# Designing a minibinder for RimM

The target is ribosome maturation factor RimM from Alphaproteobacteria.

Target sequence: MYSKDFILVGSIVGLHGLRGYLKVKSFLENPKDIFKFDEYFINKLSFSSILLKFNKKSVFICELVGINSIEEAKKFVNNDIFIYKSSLPKIDKDETYLNDLISFNVELESGLYLGELVKFYDFGAGPIIGVKQGHKEKMLPFSDNFIINIDQDLRVITLSSNIKTLIN

Starting binder sequence: SFNNFLYFLLYPEMPETEEEIEEQAREIIKLAEELYEQYGENSKIKKQYKKLKKYADKGVKNKDDFLKLLGMFFKLAELVIIYLASQ

Predicted starting complex, target first:
């Protein structure tokens, strides 16, 4: 279902209340931009809008049109929110969206392939990426001192293995 | 073995069970202690280790707790790398 023509813009991280409202985390640089699209793909279904009800710290409390009960809403918890890539404003050549890095191949500077980038984790302690090969997900640091190169044309991220020098 | 431990730190896999979370958290804490023992003369490294230790002492029980601990460890490792590069 999800292809290179889709971009990850957010995730449904929980339920809120009794009317089927959902907690939505935006991955966009300006978080409220997630509400500006006219078609969203969640759990293999299409929605015409995500309606902001109110903010609650680091998440938005939202309504999916047509989802009016807890039982209906439960099906969407822990699902990612996608849009067509063409729905974004055209990107200035000098700008890079972190969401564009999803599905890039991740390797070490030695050439060892680690998998595809599937997720960003940031709990305020430092950036982590999830890198998946098969059904296993590896967790790796994603900060300037660990990144050797990001090749947009080849869709490859090269990471340093310099952490190895710490253990000897 | 020690080599398996190093491989785990470079490429830790997402733990799925509470037991895996607790085990991997203990390994992260152990390595953080080793880094602190070796490089704790640097004030930034010392401060980061103490922050990590304080967080870990509250208990790591779920994936979110684990991911935060791991992020603190990667920050500690980064500080050590910077310190060693400056020698």
């Amino acid at each position: 279902m999800y292809s290179k023509d889709f971009i990850l813009v957010g995730s449904i991280v929980g339920l809120h209340g009794l009317r089927g409202y959902l907690k939505v985390k935006s991955f966009l640089e300006n978080p409220k931009d997630i509400f500006k699209f006219d078609e969203y793909f969640i759990n293999k279904l299409s929605f015409s809008s995500i309606l902001l009800k109110f903010n609650k710290k680091s998440v938005f409390i939202c309504e999916l049109v047509g989802i009016n009960s807890i039982e209906e809403a439960k099906k969407f918890v822990n699902n990612d929110i996608f849009i067509y890539k063409s729905s974004l404003p055209k990107i200035d050549k000098d700008e890079t969206y972190l969401n564009d890095l999803i599905s890039f191949n991740v390797e070490l500077e030695s050439g060892l392939y680690l998998g595809e980038l599937v997720k960003f984790y940031d709990f305020g302690a430092g950036p982590i990426i999830g890198v998946k090969q098969g059904h296993k997900e590896k967790m790796l640091p994603f900060s300037d001192n660990f990144i050797i190169n990001i090749d947009q044309d080849l869709r490859v991220i090269t990471l340093s293995s310099n952490i190895k020098t710490l253990i000897n | 073995s020690f080599n398996n431990f190093l491989y785990f730190l470079l490429y830790p896999e997402m733990p799925e069970t509470e037991e895996e979370i607790e085990e991997q958290a203990r390994e992260i804490i152990k390595l953080a202690e080793e880094l602190y023992e070796q490089y704790g003369e640097n004030s930034k490294i010392k401060k980061q280790y103490k922050k990590l230790k304080k967080y870990a002492d509250k208990g790591v029980k779920n994936k979110d707790d684990f991911l935060k601990l791991l992020g603190m460890f990667f920050k500690l490792a980064e500080l050590v790398i910077i310190y060693l590069a400056s020698q």

Every structure and binding outcome here is a computational prediction, and none comes from an experiment.

## The binder's loop and helices

In the starting binder, P12 makes a backbone hydrogen bond with target M139, E13 forms a salt bridge with target K136, A77 touches target I163, and I81 meets target F146, N162 and L166. Does P12->D/E13->Q/A77->M/I81->V improve affinity?

Result: No, predicted affinity is poorer. The binder shifts, and both the hydrogen bond and the salt bridge disappear. M77 reaches target F146, while V81 keeps only target L166. The loosened loop may explain part of the loss.

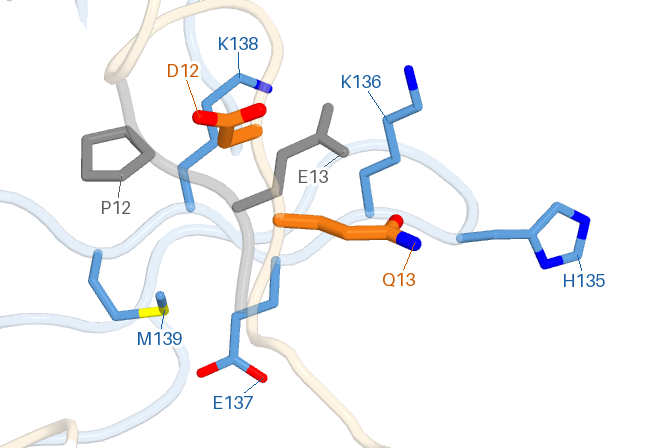
P12->D/E13->Q beside target K136, E137, K138 and M139, with old side chains gray, new ones orange and target residues blue. Only one of the repeated predictions is pictured each time, with dashes for its possible hydrogen bonds; only those that persist from model to model count as bonds in the text.

Binder F2 touches target I167, D64 touches target F123, I81 lies against target F146, N162 and L166, and Q38 has no stable partner. Is F2->V/Q38->W/D64->M/I81->Y a better binder than the running best, still the starting design?

Result: No, it is predicted to be poorer. V2 and W38 make no lasting contact, and M64 stays on target F123. Y81 trades target F146 and L166 for polar N145, probably sacrificing hydrophobic packing.

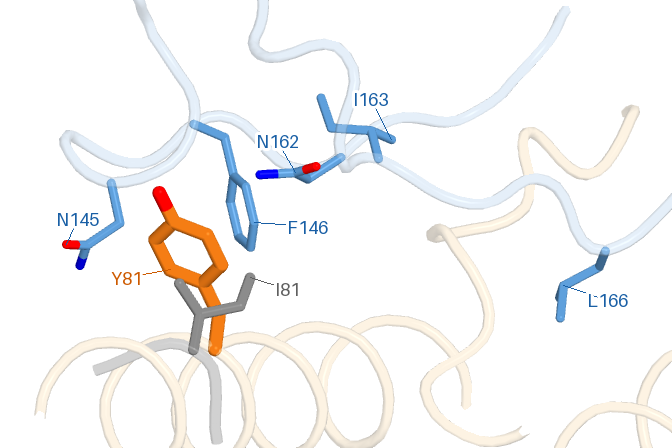
I81->Y among target N145, F146, N162 and L166.

Binder L6 rests on target I167, and L70 on target I128 and M139. True or false: L6->V/L70->A costs some binding.

Result: True, and the predicted loss is large. V6 only grazes the target, and A70 no longer reaches target I128. Both shorter side chains likely leave hydrophobic surface poorly covered.

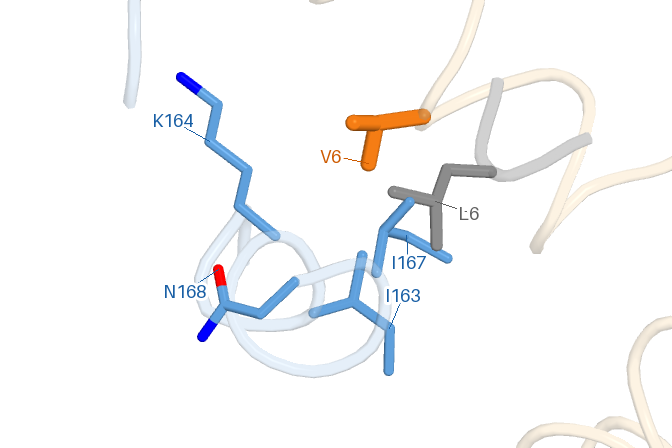
L6->V near target I163, K164 and I167.

Binder A77, in helix 4, sits against target I163, while Q38, in helix 2, has no regular contact. Should Q38->W/A77->Y keep, gain or lose binding?

Result: It is expected to lose binding. W38 finds no partner, Y77 meets target F146 instead, and binder L31 and L35 leave target I167 and L166. The bulky ring at 77 may prop the surfaces apart.

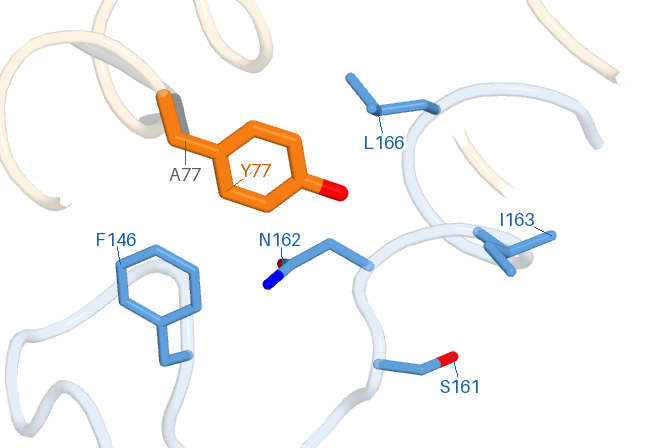
A77->Y beside target F146, I163 and L166.

Binder L35 touches target L166, and D64 touches target F123. L70 and F74 share target I128 and M139, with F74 extending to L140, P141 and I163. Does L35->M/D64->G/L70->Y/F74->Y improve on the running best's affinity?

Result: No, predicted affinity is far poorer. The binder cannot be placed reliably, so there are no contacts to show which mutation is responsible.

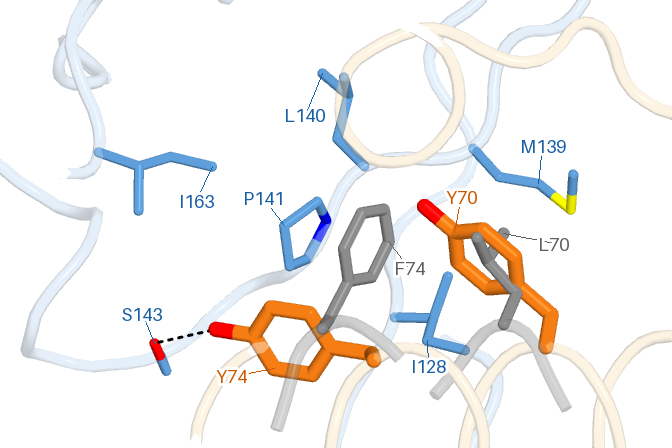
L70->Y/F74->Y with target I128, M139, L140, P141 and I163.

## Around target L166 and the M139 strand

Binder V80 and I81 share target L166, and I81 also meets target F146 and N162. N3 and Y7, in helix 1, lack stable contacts. Is N3->A/Y7->E/V80->S/I81->L a better binder than the running best?

Result: Yes, it is predicted to be better, and all four mutations carry forward. S80 and L81 keep the same partners, A3 has none, and E7 brushes target L112. Binder F8, Y11 and Y39 gain target K138, P141 and L166 respectively, although some packing on target M139 is lost. Leucine branches farther from the backbone than isoleucine and may seat the helix better, but its contribution is not isolated.

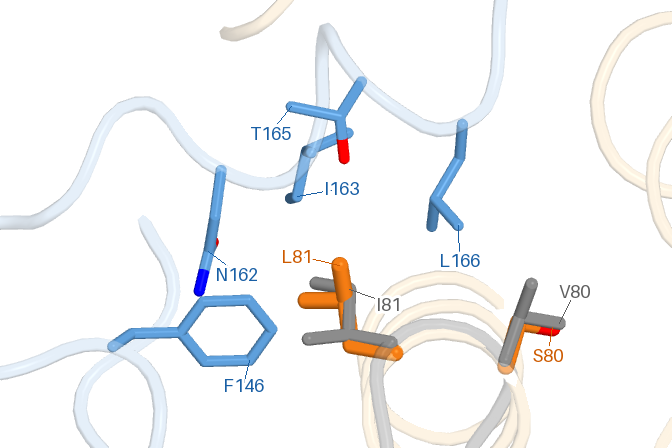
V80->S/I81->L beside target F146, N162 and L166.

In this new running best, E13 pairs with target K136, and K68 lies on target F123. True or false: E13->P/K68->E weakens binding.

Result: True, predicted binding falls. E68 still touches target F123, but P13 only skims target E137, K138 and M139. Proline is uncharged and restricts the backbone, so the missing salt bridge and an altered loop are plausible causes.

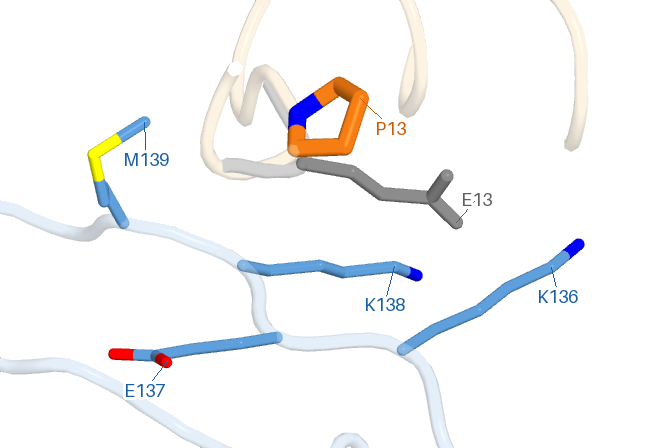
E13->P beside target K136, E137, K138 and M139.

Binder L70 covers target I128 and M139, while K75 grazes target A125. Will L70->F/K75->L keep, gain or lose binding?

Result: A large loss is expected. F70 retains the same partners and L75 settles on target A125, but binder F74 loses target M139 and Y11 loses target P141. The larger ring may disturb neighboring packing.

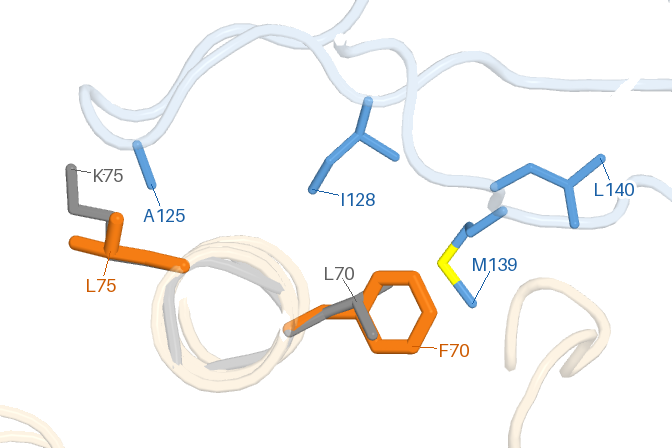
L70->F/K75->L near target A125, I128 and M139, with the old binder overlaid on the new pose.

Binder L10 touches target K164, and L81 meets target F146, N162 and L166. E7 and M72 lightly touch target L112 and A125 respectively. Does E7->D/L10->K/M72->F/L81->M raise affinity?

Result: No, computed affinity drops. The binder shifts: D7 grazes target N168, F72 rests on target A125, K10 disengages, and M81 keeps only target N162. Lost hydrophobic packing probably matters, and K10 may be repelled by target K164.

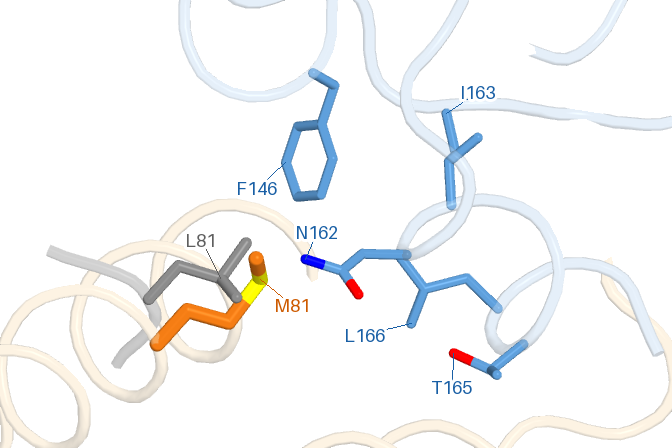
L81->M among target F146, N162 and L166.

Binder G71 just reaches target A125 and I128, and L81 nestles among target F146, N162 and L166. Does G71->W/L81->Y make a better binder than the running best?

Result: No, it is predicted to be far poorer. W71 lies against target A125, G126 and I128, while Y81 hydrogen-bonds to target N162 but leaves F146. The added contacts apparently cannot make up for a disturbed fit.

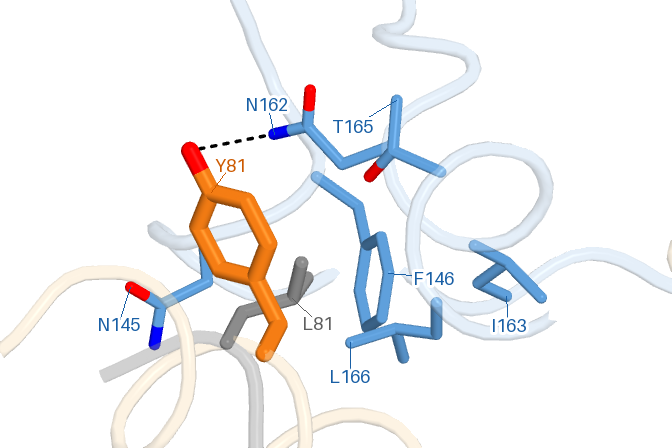
L81->Y beside target F146, N162 and L166.

Binder P12 bonds to the backbone of target M139, G71 skims target A125 and I128, and A77 touches target I163. E78 hydrogen-bonds to target S143 and N145. Should P12->D/G71->L/A77->I/E78->A keep, gain or lose binding?

Result: It is expected to lose heavily. No reliable bound arrangement emerges, so crowding at 71 and 77 and removal of the E78 hydrogen bonds remain only possible explanations.

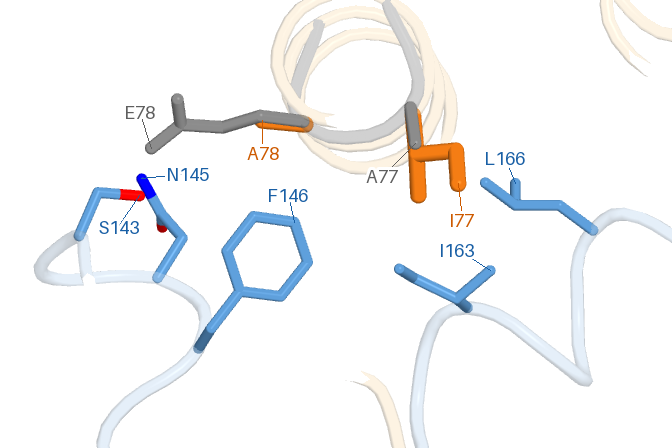
A77->I/E78->A near target S143, N145, F146 and I163, with the variant overlaid on the earlier design's pose.

## The patch around target P141 and its flanks

Binder F74 sits among target I128, M139, L140, P141 and I163, while F8 touches target K138. Does F8->Y/F74->Y give better affinity than the running best?

Result: Yes, predicted affinity improves, and this design becomes the running best. Y8 has no stable contact. Y74 keeps most of the ring's packing and adds a hydrogen bond to the backbone of target M139, while binder L6 and L10 gain packing around target I163, K164 and I167. The hydroxyl probably helps by satisfying a polar backbone group within a hydrophobic patch. The earlier design containing F74->Y may have suffered from its other mutations, such as L70->Y.

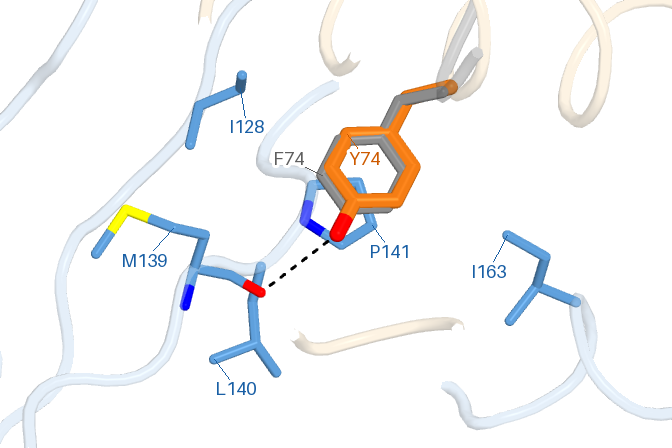
F74->Y among target I128, M139, L140, P141 and I163.

Binder Y11 now covers target L108, L140, P141 and I163, and Y74 bonds to target M139. True or false: Y11->A/Y74->F costs binding.

Result: True, the predicted cost is large. A11 reaches only target K138 and L140, while F74 keeps its packing without the hydrogen bond. Losing the loop's aromatic ring likely compounds the loss of that bond.

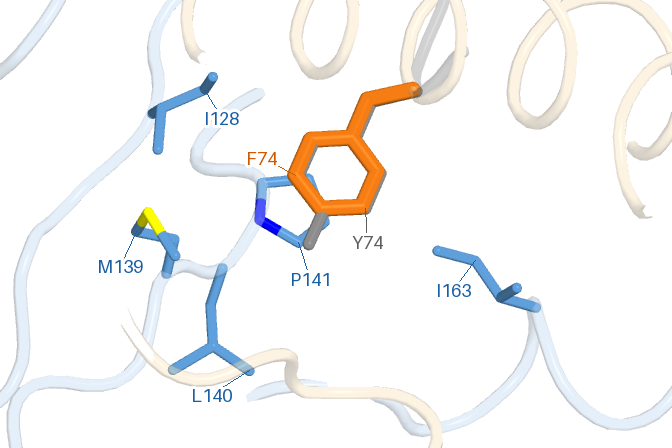
Y74->F near target I128, M139 and P141, with the old binder overlaid on the new pose.

Binder D64 touches target F123, and L67 meets target Y121, F123 and M139. F73 and I82 brush target I163 and N145 respectively. Will D64->P/L67->F/F73->M/I82->V keep, gain or lose binding?

Result: A large loss is predicted. P64 and F67 keep the same partners, while M73 and V82 lose their faint contacts. Binder L6 leaves target K164 and Y11 leaves target P141, but these modest changes do not readily explain so large a drop.

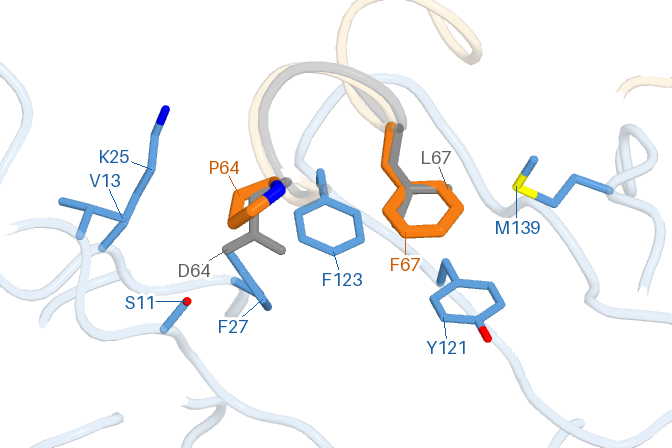
D64->P/L67->F near target Y121, F123 and M139, with the old binder overlaid on the new pose.

Binder F2 grazes target N168, A3 and Y8 have no regular partners, and Y74 bonds to target M139. Does F2->M/A3->N/Y8->H/Y74->F improve affinity?

Result: No, predicted affinity is poorer. M2 skims target I167, N3 and H8 remain unengaged, and F74 lacks the hydrogen bond. Because the other mutations are peripheral, this supports a role for the Y74 hydroxyl without isolating it.

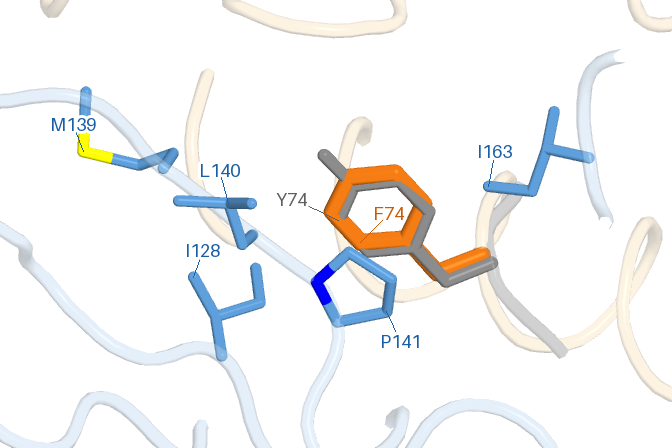
Y74->F beside target M139, L140, P141 and I163.

Binder P12 and Y74 both hydrogen-bond to the backbone of target M139. Is P12->M/Y74->F a better binder than the running best?

Result: No, it is modelled as far poorer. M12 and F74 touch target M139 without bonding to it, and binder L6 and L10 lose packing. Proline may hold the loop in a shape suited to pairing with the target strand.

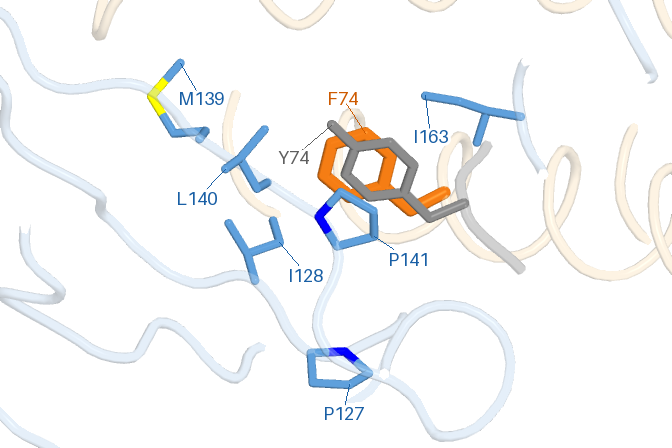
Y74->F among target I128, M139, L140 and P141.

## Around target I163 and K164

Binder E7 forms a salt bridge with target K164, Y11 covers target L108, L140, P141 and I163, Y74 bonds to target M139, and A77 touches target I163. True or false: E7->K/Y11->A/Y74->F/A77->I sacrifices binding.

Result: True, predicted binding falls sharply. K7 disengages, A11 covers less surface, and F74 cannot form the hydrogen bond. I77 adds target F146 and L166, which apparently does not compensate. Reversing the charge near target K164 may add repulsion.

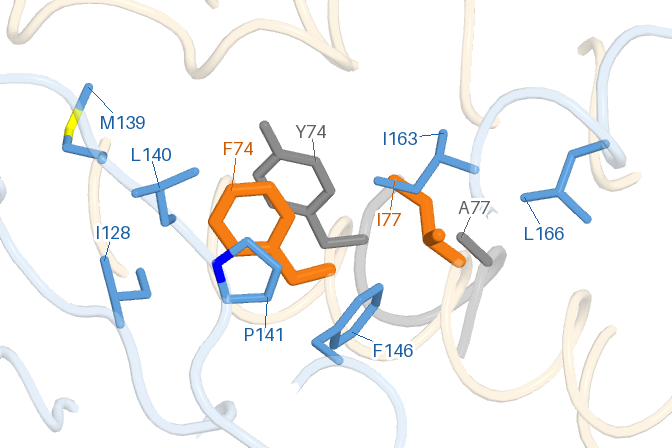
Y74->F/A77->I beside target M139, F146, I163 and L166.

Binder L6 rests on target K164 and I167, and E7 pairs with that same lysine. Y11 covers the patch around target P141, and A77 meets target I163. Should L6->Q/E7->Q/Y11->R/A77->L keep, gain or lose binding?

Result: It is expected to lose a great deal. The binder shifts, leaving Q6, Q7 and R11 without stable contacts, while L77 moves to target F146 and L166. Polar side chains at 6 and 11 probably suit this largely hydrophobic surface poorly, and neutral Q7 cannot form the salt bridge.

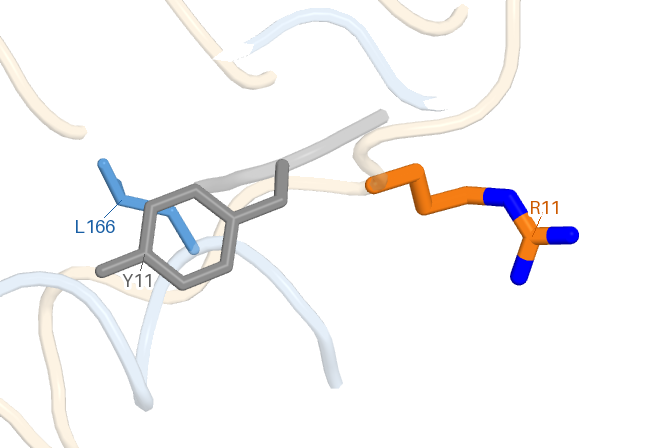
Y11->R and target L166, with the old binder overlaid on the new pose.

## The whole interface

The best design overall carries N3->A/Y7->E/F8->Y/F74->Y/V80->S/I81->L. It is predicted to bind far better than the starting binder, with a confidently modelled interface.

Final binder sequence: SFANFLEYLLYPEMPETEEEIEEQAREIIKLAEELYEQYGENSKIKKQYKKLKKYADKGVKNKDDFLKLLGMFYKLAELSLIYLASQ

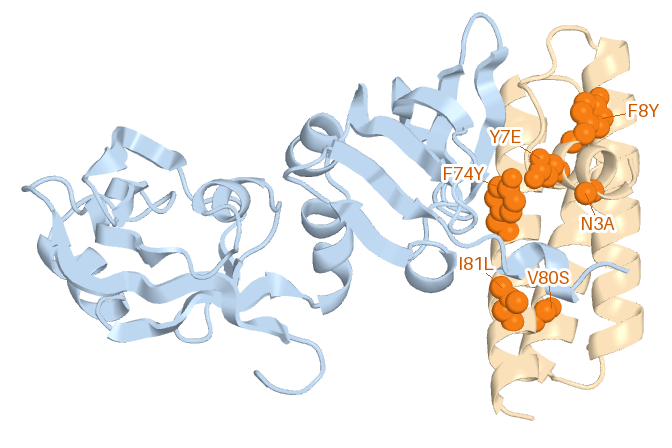
The whole final complex, with the target pale blue, the binder pale orange and side chains that differ from the start as orange spheres.

Because the mutations come in groups, preferences at individual positions are inferences. At the center, the predictions favor tyrosine at binder position 74, which covers target I128, L140, P141 and I163 and bonds to the M139 backbone. They also favor an aromatic residue at 11 and leucines at 6, 10, 67, 70 and 81 on the surrounding, mostly hydrophobic surface. Position 77 fares best as a small alanine against target I163.

The favored polar contacts frame this core. Binder P12 and M14 pair with the backbone of target M139 and E137, E7 and E13 form salt bridges with target K164 and K136, and E78 hydrogen-bonds to target S143 and N145.

The predictions argue against enlarging binder positions 71 or 77, shrinking or enlarging L70, replacing P12 or Y11, removing the paired acidic side chains, or choosing a residue at 81 that gives up target F146. They favor side chains that fit without displacing their neighbors, even when a larger one would touch more of the target.